User: What surface does this nanobody cover on its target, a DUF3224 domain-containing protein from Pseudonocardiaceae?

Target: MRASGTFTVDAWEPETPYDQRDGVDLGHTTLRKTFAGDMTATSEVHMTSVVVPATQSAAYVAIERVEGTLAGRGGSFVLQHSATADSSGQSLLVTVVPDTGTGELTGLVGSLLITKDGDQHTWSLDYTLG

Starting nanobody: EVQLVESGGGLVQAGGSLRLFCAASGFLVSDYDMSWLRQAPGKRREWVALIYTSGSTKYADSVKDRFTISRDNAKNTVSLQMNSLKPEDTAIYFCARSLLSKDPKIYIDLFYWGQGTQVTVSS

Modelled complex:
Amino acid sequence: MRASGTFTVDAWEPETPYDQRDGVDLGHTTLRKTFAGDMTATSEVHMTSVVVPATQSAAYVAIERVEGTLAGRGGSFVLQHSATADSSGQSLLVTVVPDTGTGELTGLVGSLLITKDGDQHTWSLDYTLG
Amino acid sequence: EVQLVESGGGLVQAGGSLRLFCAASGFLVSDYDMSWLRQAPGKRREWVALIYTSGSTKYADSVKDRFTISRDNAKNTVSLQMNSLKPEDTAIYFCARSLLSKDPKIYIDLFYWGQGTQVTVSS
């Protein structure tokens, strides 16, 4: 199954880096999102990150709880993120954490693609209900 | 080397104005989303204003209609015009750059920022 749409970042709350040593910054950011399109939902993201300013290298991991309606099915689920960026490129993997689907989303598994074009964020989810 | 240097902070009376500047080196401000954030004593750092690569802007509700973010591509600077200042605007203000360039395939919501400039608004 495939769903798609857009999202907005409604809140963006970075903390002061909790460790800044040897040119490596470790930090935490909370984000809140609103999804539209084939999913009408909100989410809260807790992101832990590494930034190396001198080389513009970075990575993050995050846990995101999504709550709302996906393709007419109500419930919630958890996404996990793993991302890197450096001089050679960037990668992002976003997947549904197994067994986190609730309500009509019980058994949800899949992967999410996120892209940005200007000030618009788009998402595409390939999924199954198990 | 990537650097962001904030300036223009200081002491100002309530109702007054300040203009903050962010001088960027090692990259073009036109290639990245640029932001101002602030951190008041004892508070979490909060987003204040954002200018997208397209030139569109977005503001926190607490500063809407009082603050204006702008970008000067020729000087490679970003500025924050702050009008009608209130004591609650007292904070360290940080210039920030998104990690991703203007045309990323995958959005990574991370920022690099400078050392900040102090703004103190007295009553």

Model: It covers a face built mostly of beta strands, with aromatic and aliphatic side chains alongside polar and charged ones. The binder's CDR3 loop makes much of the contact, joined by CDR1, CDR2 and part of the framework. All structures and binding outcomes here are computed, and none is measured. Residues are numbered sequentially along each chain, not by an antibody scheme.

User: The first trial is Tyr107→His in the binder's CDR3. What happens?

Model: By the model, it is about as likely to bind as the start, which remains the running best. Tyrosine rests against the target's Ile114 and His121. Histidine keeps both, reaches Phe7 and hydrogen bonds to His121, but the added contacts bring no clear advantage.

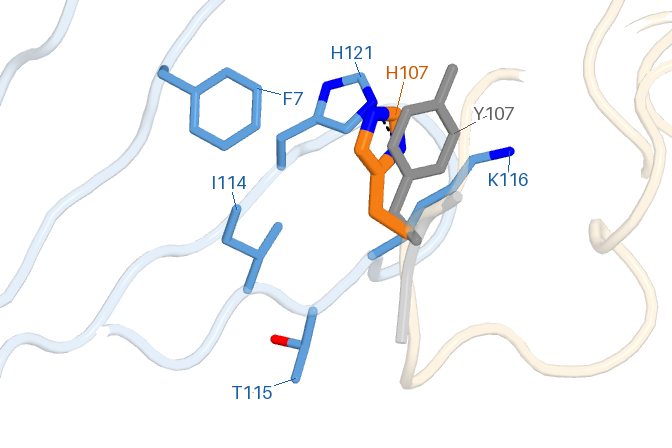
Tyr107→His beside target Phe7, Ile114 and His121, with the old side chain gray, the new one orange and target residues blue. The close-ups each come from a single predicted structure, whose polar contacts are dashed; only those that persist from model to model count as bonds in the text.

User: What about Leu110→Ile, further along CDR3?

Model: This design is more likely to bind, by the model, and becomes the running best. Leucine lies against the target's Met47, while isoleucine meets Tyr60 as well. Branching closer to the backbone may suit this hydrophobic patch. Elsewhere, binder Ser54 and Ser56 gain hydrogen bonds to target Asp119, and binder Leu100 meets target Gln90, so the benefit may not be entirely local.

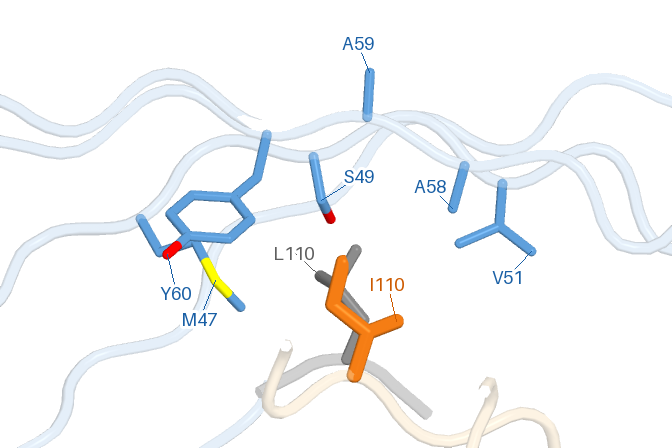
Leu110→Ile with target Met47, Ala58 and Tyr60.

User: With Ile110 in place, how does Ile108→Phe in CDR3 fare?

Model: The predicted chance of binding hardly moves, so Ile108 stays. Isoleucine contacts the target's Tyr60 and Ala83, and the larger ring extends to Thr84 and Ala85, while binder Ser54 loses its hydrogen bond. The site appears to have room for more bulk without rewarding it.

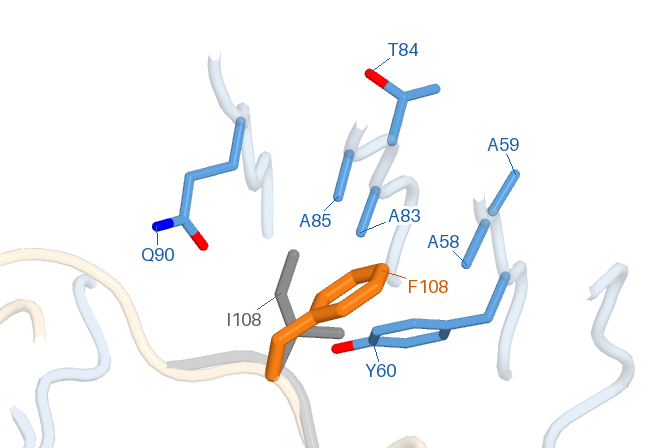
Ile108→Phe near target Tyr60, Ala83, Thr84 and Ala85.

User: And Ile106→Gln, a polar side chain in the same loop?

Model: The model puts it level with the running best, and it is not kept. Isoleucine sits against the target's Gln90 and Leu92. Glutamine lies along Ser91 and Leu92 and hydrogen bonds to the Leu92 backbone, while its own backbone bonds to Gln90. Polar contacts may substitute for hydrophobic ones here.

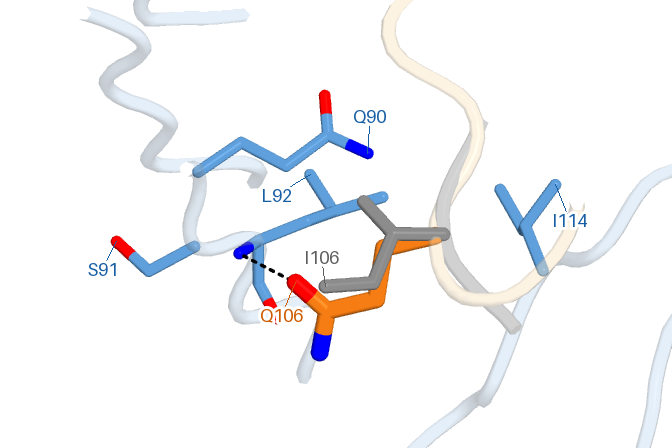
Ile106→Gln alongside target Gln90, Ser91 and Leu92.

User: What does Lys102→Asn do in CDR3?

Model: It leaves the nanobody less likely to bind, by the model, so Lys102 stays. Lysine only grazes the target's Gly118, whereas asparagine hydrogen bonds to Lys116. Binder Ser54 loses its bond to target Asp119, but that also happened without penalty with Ile108→Phe. The contacts do not explain this decline.

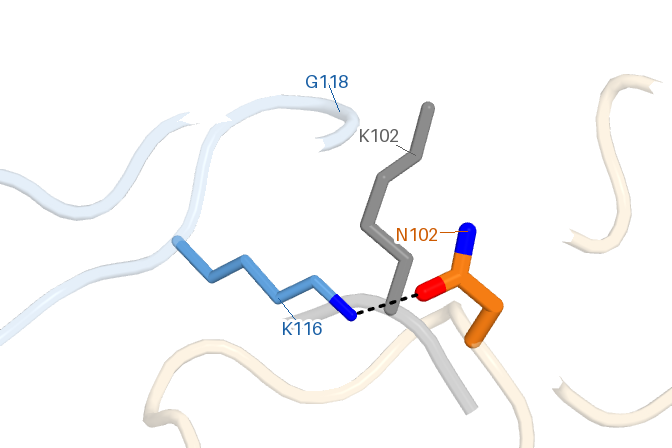
Lys102→Asn near target Lys116 and Gly118.

User: Back at binder position 107, what about Tyr107→Ile?

Model: Binding is predicted to be about equally likely, and tyrosine remains. In the running best it lies against the target's Ile114, Thr115, Lys116 and His121, hydrogen bonds to His121, and pairs backbone to backbone with Ile114. Isoleucine keeps only the packing with Lys116 and His121, which suggests that the ring and those bonds are dispensable.

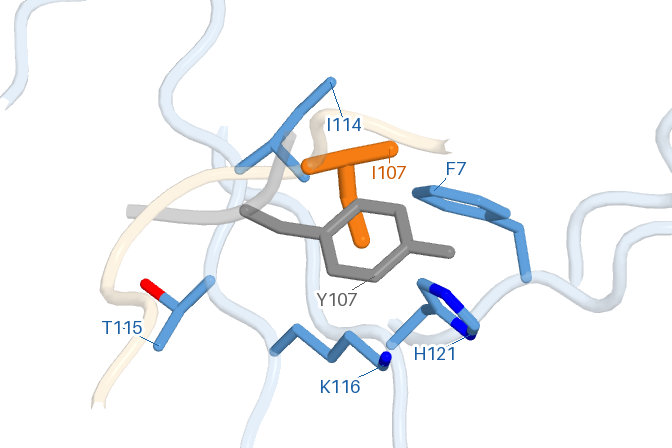
Tyr107→Ile with target Ile114, Thr115, Lys116 and His121.

User: How does Phe111→Tyr in CDR3 compare?

Model: It makes no real difference in the model, so Phe111 is retained. Either ring rests on the target's Trp12, although binder Leu37 loses touch with that tryptophan in the variant. The added hydroxyl finds no hydrogen bond partner on the target.

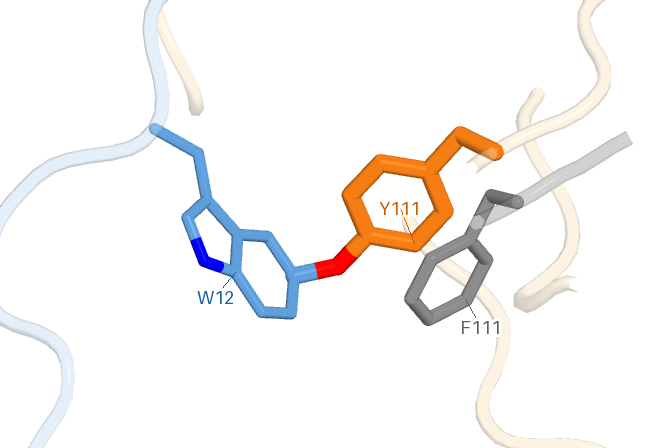
Phe111→Tyr beside target Trp12.

User: Over in CDR1, what follows from Asp33→Tyr?

Model: By the model, this variant is far less likely to bind, and the change is dropped. Aspartate forms a salt bridge with the target's Lys116. The tyrosine variant cannot be placed reliably on the target, so its contacts are unknown. Losing the negative charge, adding a bulky ring, or both could be responsible.

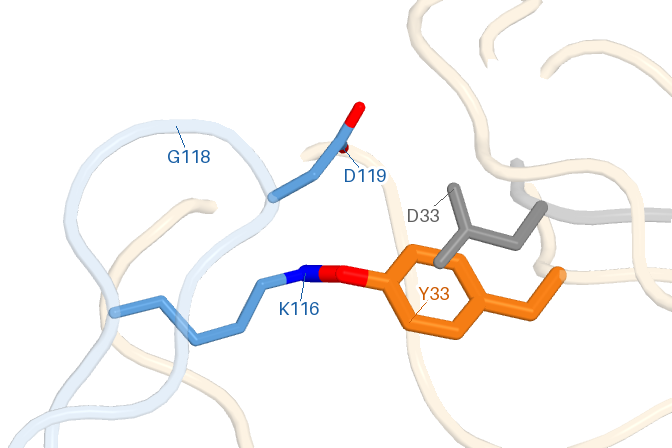
Asp33→Tyr with target Lys116, Gly118 and Asp119.

User: And Arg97→Gln, at the base of CDR3?

Model: The prediction is essentially unchanged, and Arg97 stays. Arginine hydrogen bonds to the target's Gln56, which the shorter glutamine only brushes. Other CDR3 contacts shift, with binder Leu99 and Leu100 losing packing and Pro104 gaining a backbone hydrogen bond to target Lys116. These gains and losses may cancel.

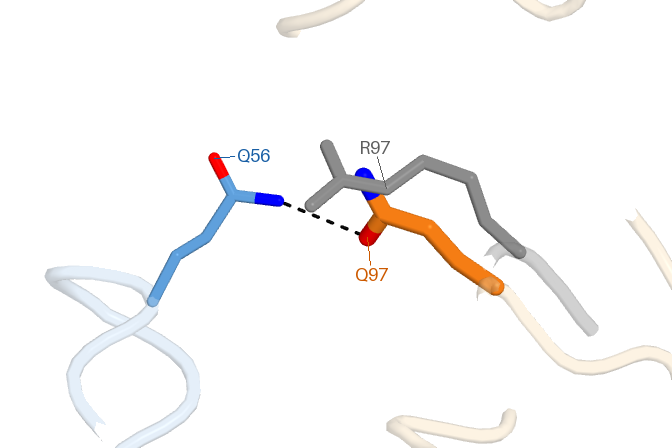
Arg97→Gln beside target Gln56.

User: What if Ile106→Gly removes that binder side chain altogether?

Model: The model finds it about as likely to bind, so the running best stands. Packing against the target's Gln90 and Leu92 gives way to a backbone hydrogen bond with Gln90, which binder Ile108 now also touches. The side chain at 106 seems to contribute little that cannot be replaced.

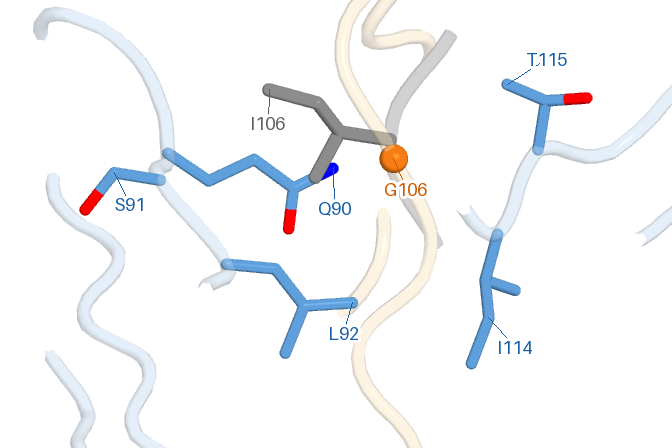
Ile106→Gly near target Gln90, Ser91 and Leu92.

User: In CDR2, how does Ser56→Val do?

Model: It comes out even in the prediction and is not carried forward. Serine hydrogen bonds to the target's Asp119, while valine, lacking a hydroxyl, simply leans on it. Binder Ser54 and Tyr107 also lose hydrogen bonds, to target Asp119 and His121 respectively, so these bonds probably carry little weight.

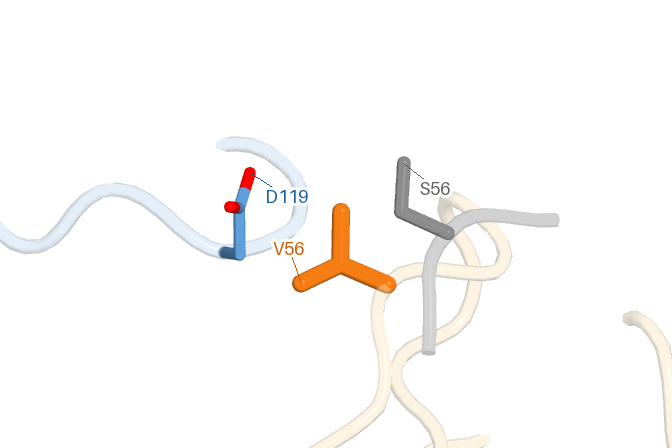
Ser56→Val next to target Asp119.

User: What is the effect of Phe111→Asp in CDR3?

Model: Binding becomes less likely, by the model, and phenylalanine stays. Its ring lies against the target's Trp12, while the aspartate variant gives no dependable structure to inspect. Since tyrosine is tolerated here, a reasonable inference is that Trp12 favors an aromatic neighbor over a small charged one.

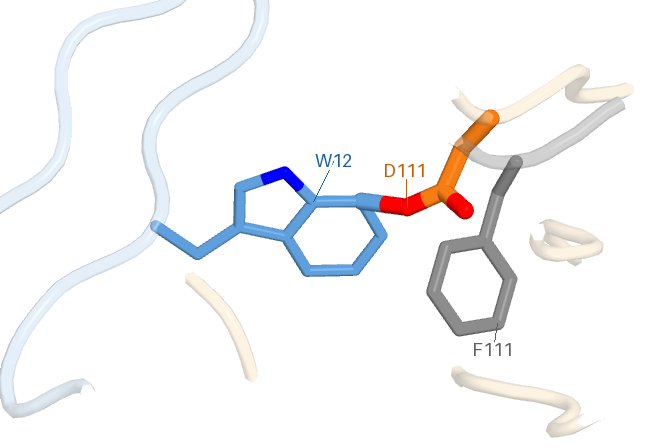
Phe111→Asp beside target Trp12.

User: And Ile106→Glu in the same loop?

Model: The modelled likelihood of binding holds steady, and Ile106 remains. Isoleucine's packing with the target's Gln90 and Leu92 is replaced by glancing contact with Gln90 and Ile114. This position apparently accepts a charge too.

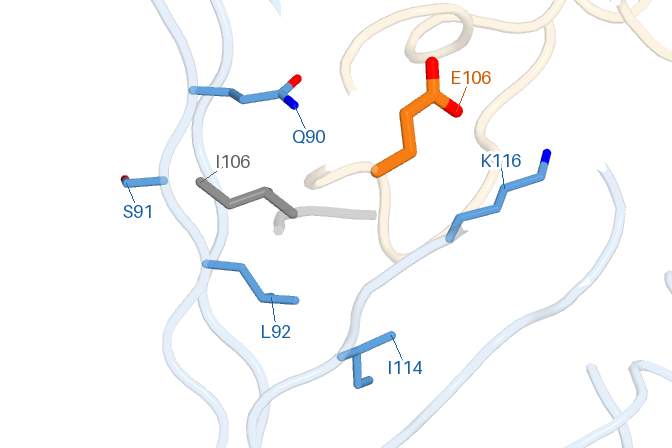
Ile106→Glu among target Gln90, Leu92 and Ile114.

User: How does the trial of Pro104→Ser in CDR3 turn out?

Model: The model rates it more likely to bind, making it the new running best. Proline only skims the target's Thr115 and Lys116, and serine is similarly light on Gln90 and Lys116. Binder Asp109 gains contact with target Leu31, while binder Ser54 and Tyr107 lose hydrogen bonds. These contacts do not clearly explain the gain, though releasing proline's backbone constraint may let the loop settle better.

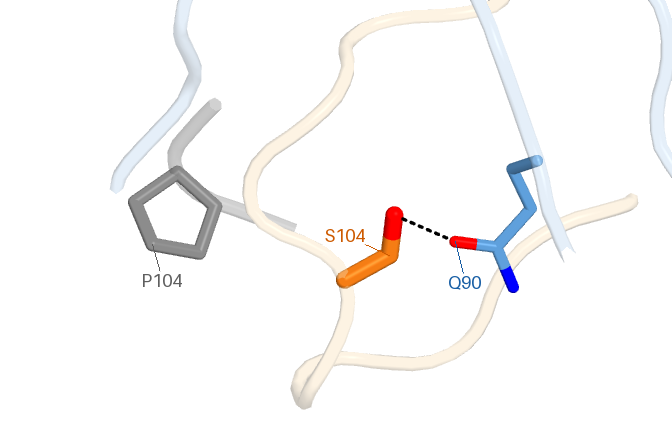
Pro104→Ser near target Gln90, with the old binder laid onto the new pose.

User: With Ser104 carried forward, what about Tyr52→Phe in CDR2?

Model: It is neither more nor less likely to bind, by the model, so Tyr52 stays. Both rings lie against the target's Lys116 and Asp119, suggesting that the hydroxyl adds little.

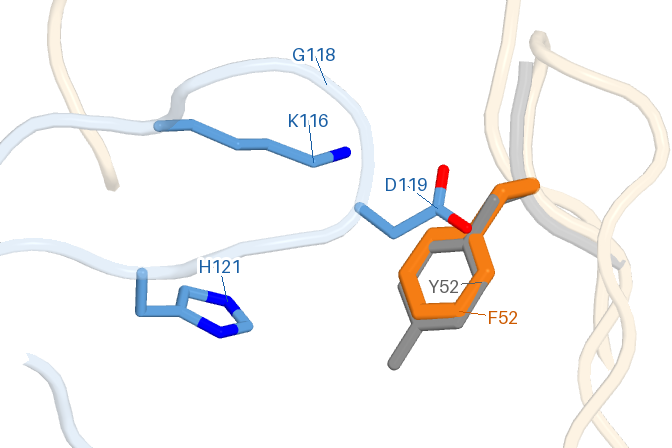
Tyr52→Phe with target Lys116 and Asp119.

User: What happens with Asp109→Pro in CDR3?

Model: This change makes binding more likely in the model and joins the running best. Aspartate touches the target's Leu31. Proline nestles against Leu31, Met47 and Tyr60, and its backbone hydrogen bonds to Trp12. Binder Lys105 also gains a salt bridge with target Asp117. A nonpolar ring probably suits this hydrophobic patch better than a carboxylate, and it may also steady the loop.

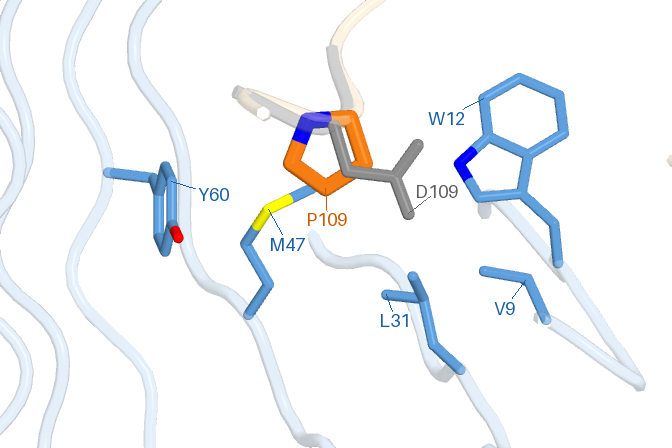
Asp109→Pro among target Trp12, Leu31, Met47 and Tyr60.

User: On that design, how does Ile106→Thr fare?

Model: The predicted outlook is much the same, so isoleucine is kept. It contacts the target's Gln90, Ser91 and Leu92, and the smaller threonine retains Gln90 and Leu92. This matches the tolerance for glutamine, glycine and glutamate at this position.

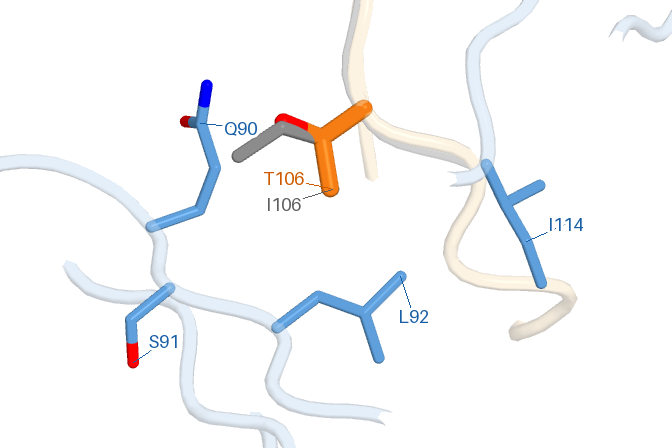
Ile106→Thr alongside target Gln90, Ser91 and Leu92.

User: Which design is best overall?

Model: The one carrying Leu110→Ile, Pro104→Ser and Asp109→Pro, all in CDR3. By the model, it is far more likely to bind than the start, and its interface is predicted with confidence.

Final nanobody: EVQLVESGGGLVQAGGSLRLFCAASGFLVSDYDMSWLRQAPGKRREWVALIYTSGSTKYADSVKDRFTISRDNAKNTVSLQMNSLKPEDTAIYFCARSLLSKDSKIYIPIFYWGQGTQVTVSS

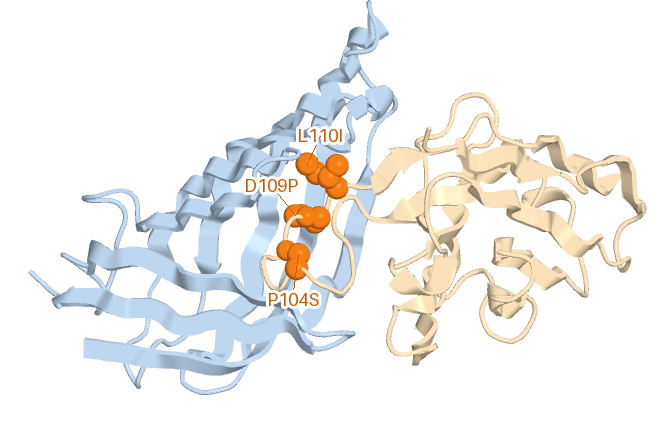
The whole final complex, with the target pale blue, the binder pale orange and the side chains that differ from the start as orange spheres.

User: What does this target want from a binder?

Model: The predictions favor a nonpolar CDR3 stretch over the target's Trp12, Leu31, Met47 and Tyr60. On the binder, that means a hydrophobic residue at 108, proline at 109, isoleucine rather than leucine at 110, and an aromatic ring at 111. Framework Leu37, Trp47 and Trp113 add packing around target Trp12 and Pro14, though no trial tests them.

They also favor binder Asp33 opposite target Lys116, serine over proline at binder position 104, and lysine over asparagine at 102. Binder position 106 accepts varied chemistry, and 52, 56, 97 and 107 tolerate the changes tried, so an extra hydrogen bond is not enough reason to prefer a design. The changes to avoid, by the model, are asparagine at 102, aspartate in place of the ring at 111 and, above all, tyrosine in place of the salt-bridging Asp33.